Designing a nanobody against a PLAT repeat-containing protein

The target is a PLAT repeat-containing protein from Thiorhodococcus drewsii, possibly just one domain of it: MRLSPQQEINPSPFPLNVSQVQVPNGKYVKTGANVWSEYDASGKPTYKFRETNRDAWSVYLNDPSRNVQLQLDLHRKWVSYGEDGGPKRDLYRITSAKG

The starting binder is a 123-residue nanobody: QVQLQESGGGLVQAGGSLRLSCAASGRTFSTYAMGWFRQAPGKEREFVTAIGSGSGITNYADSVKGRFTISRDNAKNTAYLQMNSLKPEDTAVYYCAGRGNYFISKASKVDYWGQGTQVTVSS

Here is the predicted structure of the unmutated complex.
């Protein structure tokens, strides 16, 4: 049972261990105990987030300075974005992840 | 901490084209969503288009879709608005907008405004 529609249980069982998530225009990297950094395509750091939670499917990040919530959804392979308590929308496709 | 300066406005005949530029000063241009708004006399400033941070997702007002194209050059800290098939109703002051977040969807979310550049489309 594997990573095809008939095998789709969890395409990455490592949400609990993931430390890097790649997207087309950059990446998200765990840089501290509950700290993630966003990098742009040129490798420059842009924003920092606090990890507020993770589960078997996703890592949840918050940047209170901008009232931003991210979900690094390793099951759906989307970074989703919400702000000001609003609904989340899919922002970037996740192209790879690693622990 | 970001200053925005528009250029490229002017007078043009209907059906013509113009390219607006928005030069940004300050750091980390790639982290800013960039956009264009416009304001005709007696009207509220309205959304025209935006491009997300980095080389991000574009969004267009229905009235300009297919005619206007936003782009950005992060190495030059510049956003561009290519305006084709211009109509008299496109006449307005065009404002460059910047936001330290992923999207700009409305004026109240804009962090930094340019001074504006006049675009006049004659019939």
């Amino acid at each position: 049972m594997r990573l095809s529609p008939q095998q789709e249980i969890n395409p990455s069982p490592f949400p609990l261990n993931v430390s890097q998530v790649q997207v087309p225009n950059g990446k998200y990297v765990k840089t501290g105990a509950n700290v993630w950094s966003e990098y742009d395509a040129s490798g420059k750091p842009t924003y920092k987030f606090r990890e507020t939670n993770r589960d078997a499917w996703s890592v949840y990040l918050n940047d209170p300075s901008r009232n931003v919530q991210l979900q690094l959804d390793l099951h759906r392979k989307w970074v989703s974005y919400g702000e000001d308590g609003g609904p989340k929308r899919d922002l970037y496709r996740i192209t790879s992840a690693k622990g | 901490q970001v200053q925005l300066q528009e250029s490229g406005g002017g007078l043009v005949q209907a059906g013509g084209s113009l390219r607006l530029s928005c030069a940004a000063s300050g750091r980390t241009f790639s982290t800013y969503a960039m956009g264009w708004f416009r304001q005709a006399p007696g009207k509220e400033r309205e959304f025209v288009t935006a491009i997300g941070s980095g080389s991000g997702i574009t969004n267009y007002a229905d009235s300009v879709k297919g005619r206007f194209t936003i782009s950005r050059d992060n190495a030059k800290n510049t956003a561009y608005l290519q305006m084709n098939s211009l109509k008299p109703e496109d006449t307005a002051v065009y404002y460059c907008a910047g936001r330290g977040n992923y999207f700009i969807s409305k004026a109240s979310k804009v962090d930094y405004w340019g001074q504006g550049t006049q675009v006049t489309v004659s019939s």

The site is a set of strands bearing the target's Y47, Y81, L91 and Y92, along with loop residues such as N25, D40, R66 and D84. It offers aromatic and greasy surface mixed with charges. Numbering runs sequentially along each chain, not by an antibody scheme.

Every structure and outcome here is computed, and nothing has been measured. Each round mutates the template, meaning the best nanobody so far, and is compared with it.

Round 1 makes R99→Y and Y102→F in CDR3, and interaction with the target is predicted to be disfavoured. R99 forms a salt bridge with the target's E83, while Y102 hydrogen-bonds to its Y28 and E38. The variant lacks both the charge and the hydroxyl and cannot be placed reliably. Either loss could be responsible.

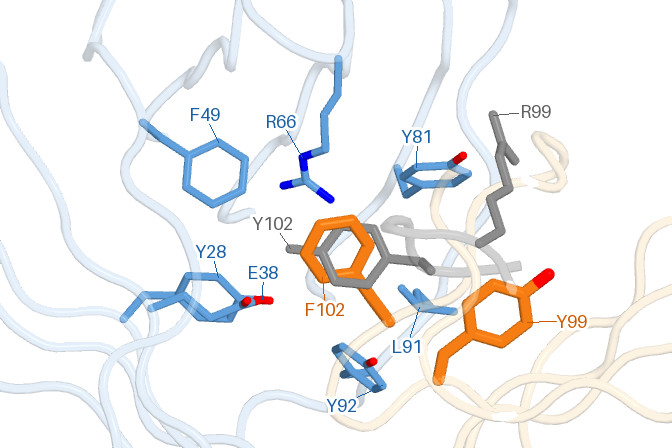
Y102→F and R99→Y near the target's Y28, E38 and Y81, with old side chains gray, new ones orange and target residues blue. Only one of the repeated predictions is pictured each time, with dashes for its possible hydrogen bonds; only those that persist from model to model count as bonds in the text.

Round 2 pairs S30→L in CDR1 with K109→R in CDR3, and the complex is likely looser than with the template. S30 only grazes the target's D40, while K109 pairs with its E83 and D84. Arginine keeps that charge, but leucine offers an acid nothing. With no dependable structure for the variant, the cause stays open.

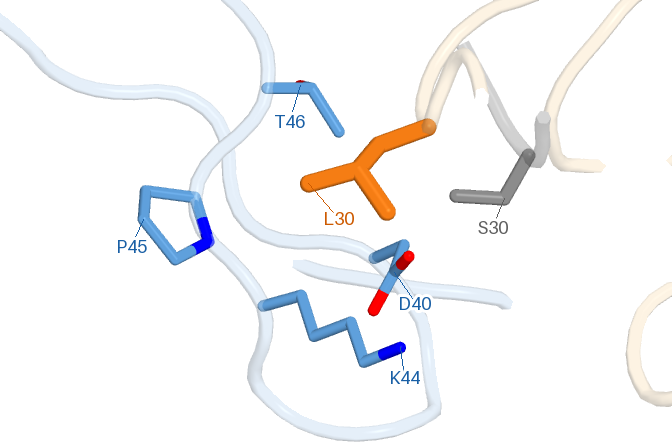
S30→L beside the target's D40, K44 and T46.

In round 3, the binder carrying R99→F and G100→L in CDR3 shows a predicted loss of affinity. The charge that meets the target's E83 is gone again, and a large side chain replaces a glycine that skims its Y47 and R66. Lost attraction or crowding might explain it, though the variant's position is uncertain.

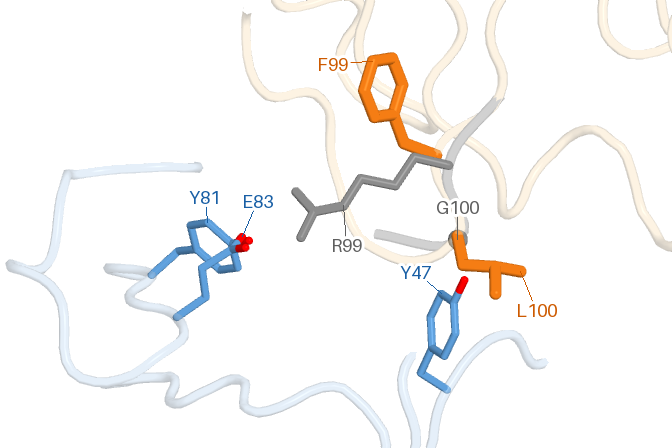
G100→L and R99→F laid onto the template's pose, near the target's Y47, Y81 and E83.

Round 4 brings S30→K in CDR1 and G56→N in CDR2, and binding is predicted to be essentially unaffected. The lysine turns a faint contact with the target's D40 into a salt bridge, while N56 finds no lasting partner where glycine brushed the target's N25. Surface salt bridges compete with water, which may be why this one brings no evident gain. Neither mutation is kept.

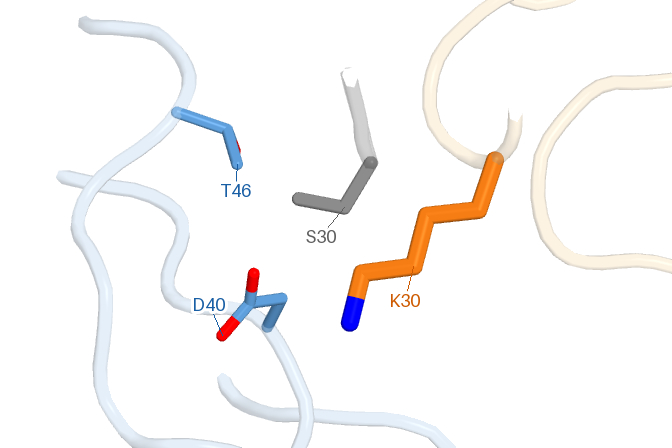
S30→K with the target's D40 and T46.

Round 5 combines S30→D in CDR1 with Y102→F and F103→M in CDR3, and the complex is likely looser. Aspartate puts a negative charge near the target's D40, position 102 loses its hydroxyl, and flexible methionine replaces a ring resting on the target's Y81 and R89. Any of these could contribute, and no clear binding arrangement emerges.

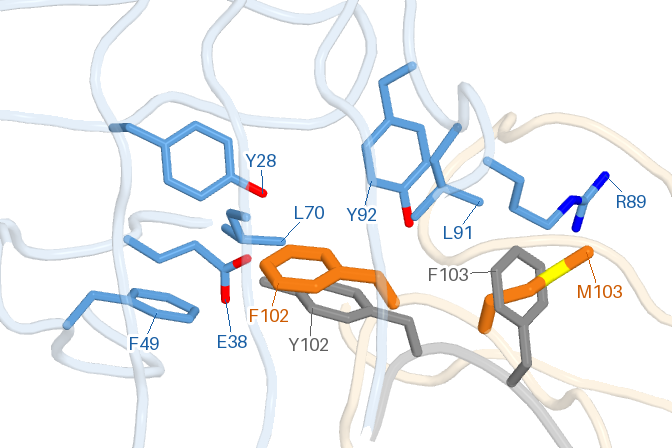
Y102→F and F103→M among the target's Y28, E38, R89 and L91.

With T28→Y in CDR1 and G100→Q and F103→L in CDR3, round 6 shows a computed loss of affinity. T28 has no regular partner to lose. Glutamine adds bulk near the target's Y47, and leucine takes the flat ring away from its Y81 and R89. The modelled placement is too unsure to separate these effects.

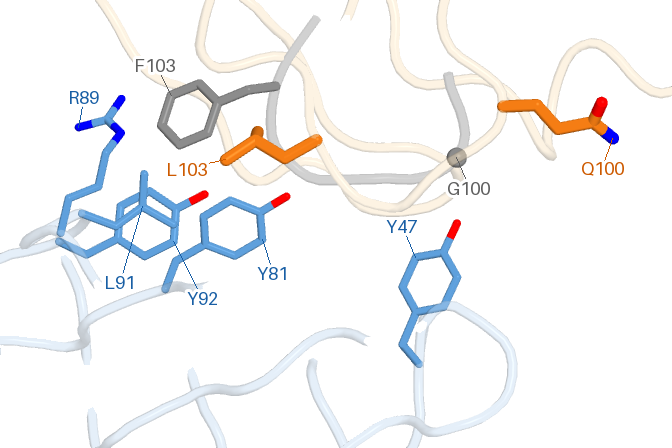
F103→L and G100→Q near the target's Y47, Y81 and R89.

Under round 7's T31→D in CDR1 and S53→G in CDR2, interaction is predicted to be disfavoured. T31 lies against the target's T46 and Y47 and makes a backbone hydrogen bond to the latter, while S53 lightly touches its N25 and Y92. Charged aspartate may be costly to tuck in there, and glycine may slacken CDR2, but the variant has no settled pose to confirm either.

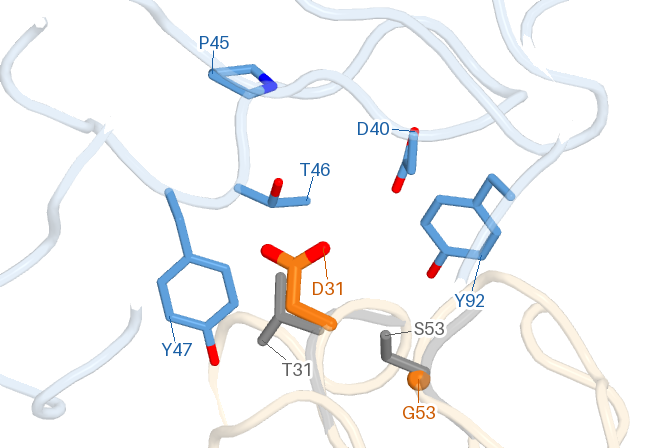
T31→D and S53→G laid onto the template's pose, near the target's T46, Y47 and Y92.

Round 8 makes I57→L in CDR2 and F103→I in CDR3, and the complex is likely no different in strength. L57 still leans on the target's L91, and I103 still covers its Y81 and R89. Position 103 apparently needs a suitable hydrophobic shape more than a ring as such. The template stays unchanged.

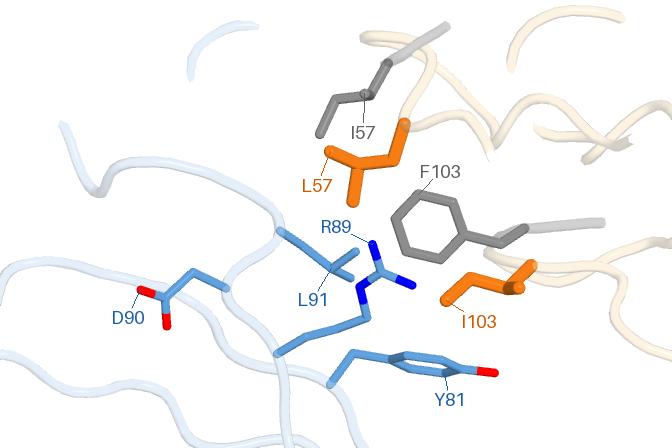
F103→I and I57→L against the target's Y81, R89 and L91.

In round 9, the binder carrying G100→A and N101→H in CDR3 shows a large predicted gain in affinity. N101 offered a hydrogen bond to the target's R66. Histidine nestles among the target's Y47, F49, R66 and V68, hydrogen-bonds to D63 and makes a backbone hydrogen bond to Y47. The binder's D111 also gains a salt bridge to the target's R66.

A compact polar ring seems well suited to this partly greasy, partly charged spot. Alanine touches the target as lightly as glycine did, but it may stiffen the loop, so the credit cannot be divided. Both mutations enter the template.

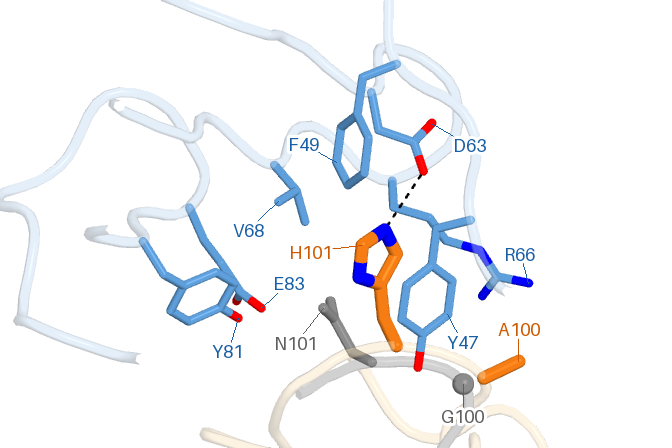
N101→H and G100→A with the target's Y47, F49, D63, R66 and V68.

Round 10 tries S55→L in CDR2 and H101→Y in CDR3, and interaction is predicted to be disfavoured. Leucine extends serine's contact with the target's Y92 to a patch including N25, E38 and D40. Tyrosine keeps the hydrogen bond to the target's D63 but loses F49 and the backbone bond to Y47, and the binder's T31 loses its own bond to Y47. The bulkier pair may be nudging the loops out of place.

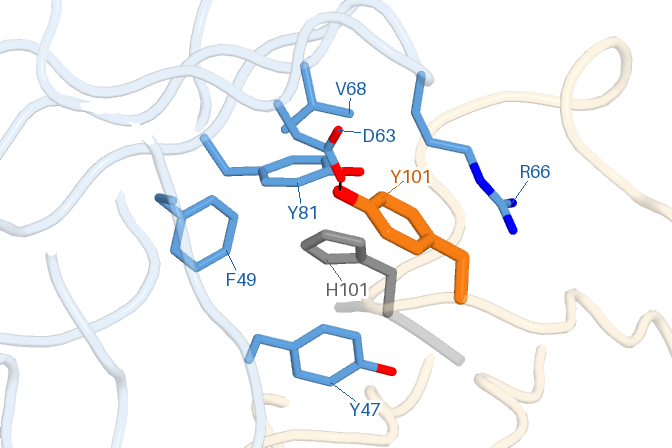
H101→Y among the target's Y47, F49, D63 and R66.

Round 11 puts G54→I in CDR2 and Y102→W and F103→L in CDR3, and the complex is likely much looser. G54 makes a backbone hydrogen bond to the target's N25, and F103 rests on its Y81. Y102 is closely surrounded by target residues, including E38, F49, L70 and L91, so tryptophan may not fit. That is a guess, since the variant cannot be positioned with confidence.

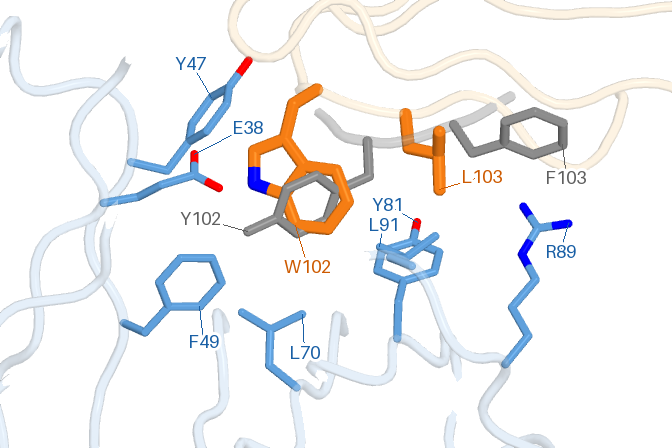
Y102→W and F103→L near the target's E38, F49, L70, Y81 and L91.

In round 12, G54→W and I57→Q in CDR2 with H101→E in CDR3 bring a modelled loss of affinity. Tryptophan trades the backbone bond to the target's N25 for simple contact, and glutamine reaches its W78, D90 and L91, more than isoleucine managed. Glutamate forms a salt bridge with the target's R66 but abandons Y47, F49, V68 and D63. The new contacts seem a poor exchange for histidine's snug fit.

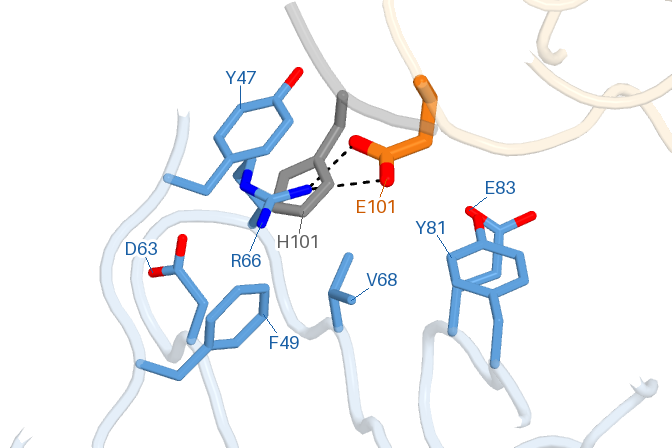
H101→E with the target's Y47, D63, R66 and Y81.

Under S53→G in CDR2 and H101→Q in CDR3, round 13's interaction is predicted to be disfavoured. In this template S53 hydrogen-bonds to the target's Y47, and glycine cannot replace that. Glutamine keeps the backbone bond to the target's Y47 and contact with R66 and V68, but loses F49 and D63. It seems only a partial stand-in for the ring.

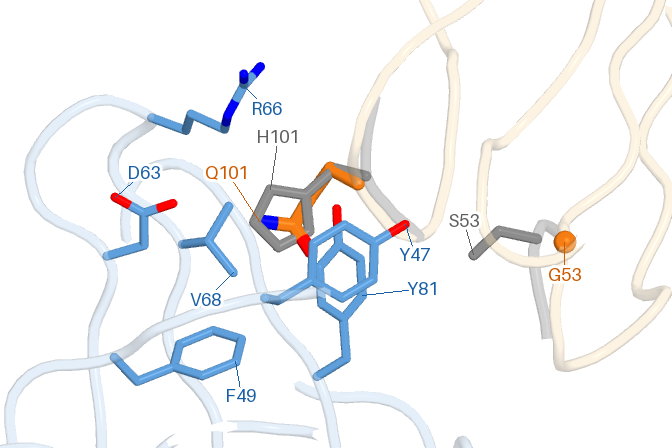
H101→Q and S53→G near the target's Y47, F49, D63 and R66.

Round 14 repeats S53→G, this time with H101→N, and the complex is likely far looser than with the template. No trustworthy pose is found. Only residue 101 differs from round 13, so asparagine appears to serve less well than glutamine here, perhaps because it is too short to fill the space by the target's R66 and V68. It also suggests that A100 cannot sustain round 9's gain without both H101 and S53 lost.

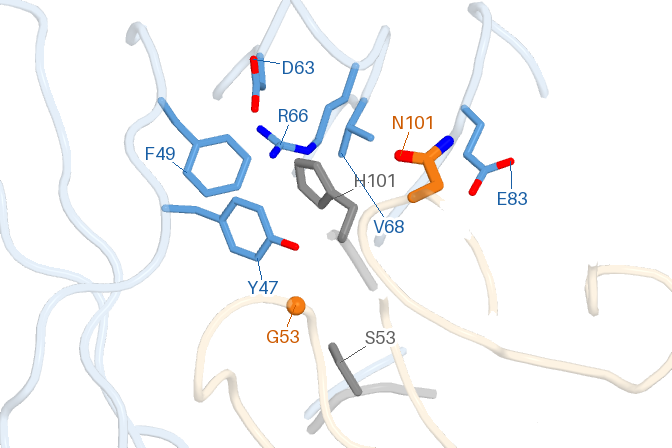
H101→N and S53→G near the target's Y47, D63, R66 and V68.

In round 15, the binder carrying A100→V, Y102→G and D111→N, all in CDR3, shows a predicted gain in affinity. Valine presses against the target's T46 and Y47, where alanine hardly made contact. Glycine gives up the tyrosine's hydrogen bonds and nearly all its packing, and N111 loses the salt bridge to the target's R66.

The nanobody also shifts. H101 now meets the target's E38, T46 and Y92, and the binder's T28, S30 and T31 engage the target's S42, N25 and D40, respectively. Removing the tyrosine may make room for this new fit, which keeping a ring at 102 would not. No mutation is tested alone, and all three join the template.

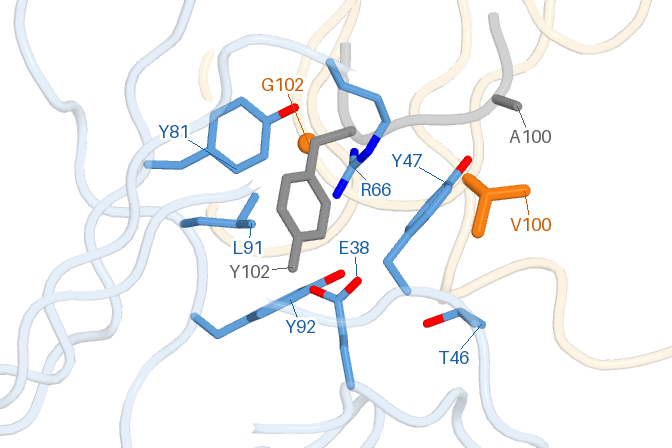
Y102→G and A100→V with the target's E38, T46, Y47 and Y92.

Round 16 makes S30→V in CDR1 and F103→L in CDR3, and interaction is predicted to be strongly disfavoured. S30 now makes a backbone hydrogen bond to the target's N25, and F103 spans its Y81, R89 and L91. Branched valine might disturb that backbone, and leucine might cover the patch less well, but the variant yields no convincing structure.

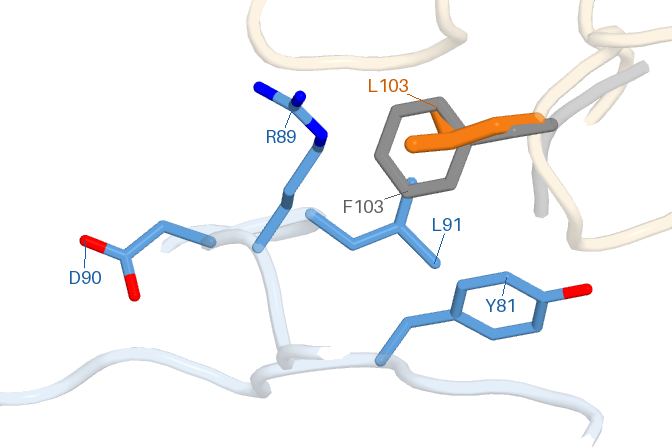
F103→L against the target's Y81, R89 and L91.

Round 17 combines S30→T and T31→H in CDR1 with K109→H in CDR3, and the complex is likely much looser. Position 30 again gains a branch. T31 sits against the target's D40 and hydrogen-bonds to its A41 backbone, where a ring may be too large. Mostly neutral histidine is also a weak substitute for K109's salt bridges to the target's E83 and D84. The pose is unresolved, so these remain inferences.

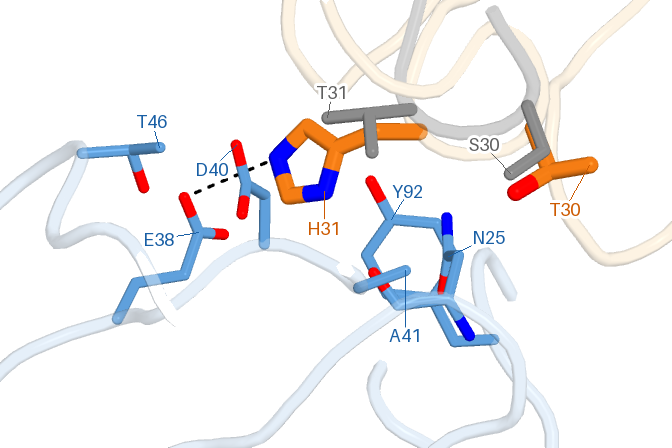
T31→H and S30→T near the target's N25, D40 and A41.

The best design is the round 15 template, which differs from the start by G100→V, N101→H, Y102→G and D111→N. It is predicted to bind far better than the starting nanobody, with moderate confidence in its interface: QVQLQESGGGLVQAGGSLRLSCAASGRTFSTYAMGWFRQAPGKEREFVTAIGSGSGITNYADSVKGRFTISRDNAKNTAYLQMNSLKPEDTAVYYCAGRVHGFISKASKVNYWGQGTQVTVSS

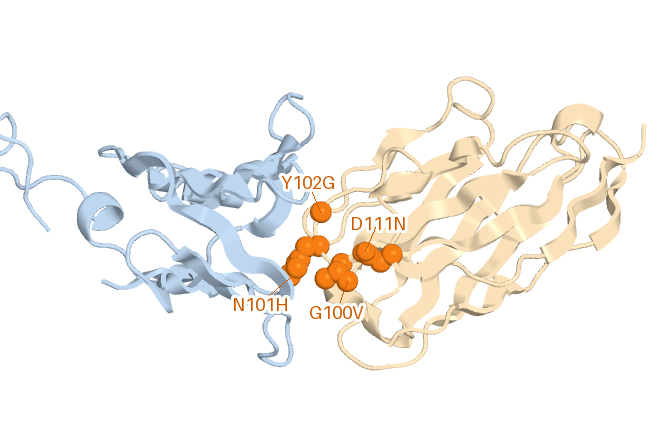
The whole final complex, with the target pale blue, the binder pale orange and side chains that differ from the start as orange spheres.

For this target, the predictions favour an interface centred on CDR3. That means valine at 100 against the target's T46 and Y47, histidine's polar ring at 101, and a well-fitting hydrophobe at 103 over the target's Y81, R89 and L91. Phenylalanine serves there, and isoleucine was tolerated in the starting pose. Position 102 depends on the pose, with tyrosine in the original and glycine in the shifted one. The binder's R99, K106 and K109 supply positive charge for the target's E83 and D84.

Around that centre, the favoured design keeps small polar residues: T28, S30 and T31 along the target's N25 and D40 to S42, and S53 and S55 by its L91 and Y92. The predictions argue against replacing H101, removing the charge at 99 or 109, putting phenylalanine or tryptophan at 102 or leucine at 103, trimming S53 to glycine, and adding bulk at 31, 54 or 55. Each of these was tried alongside other mutations, so they are warnings rather than rules.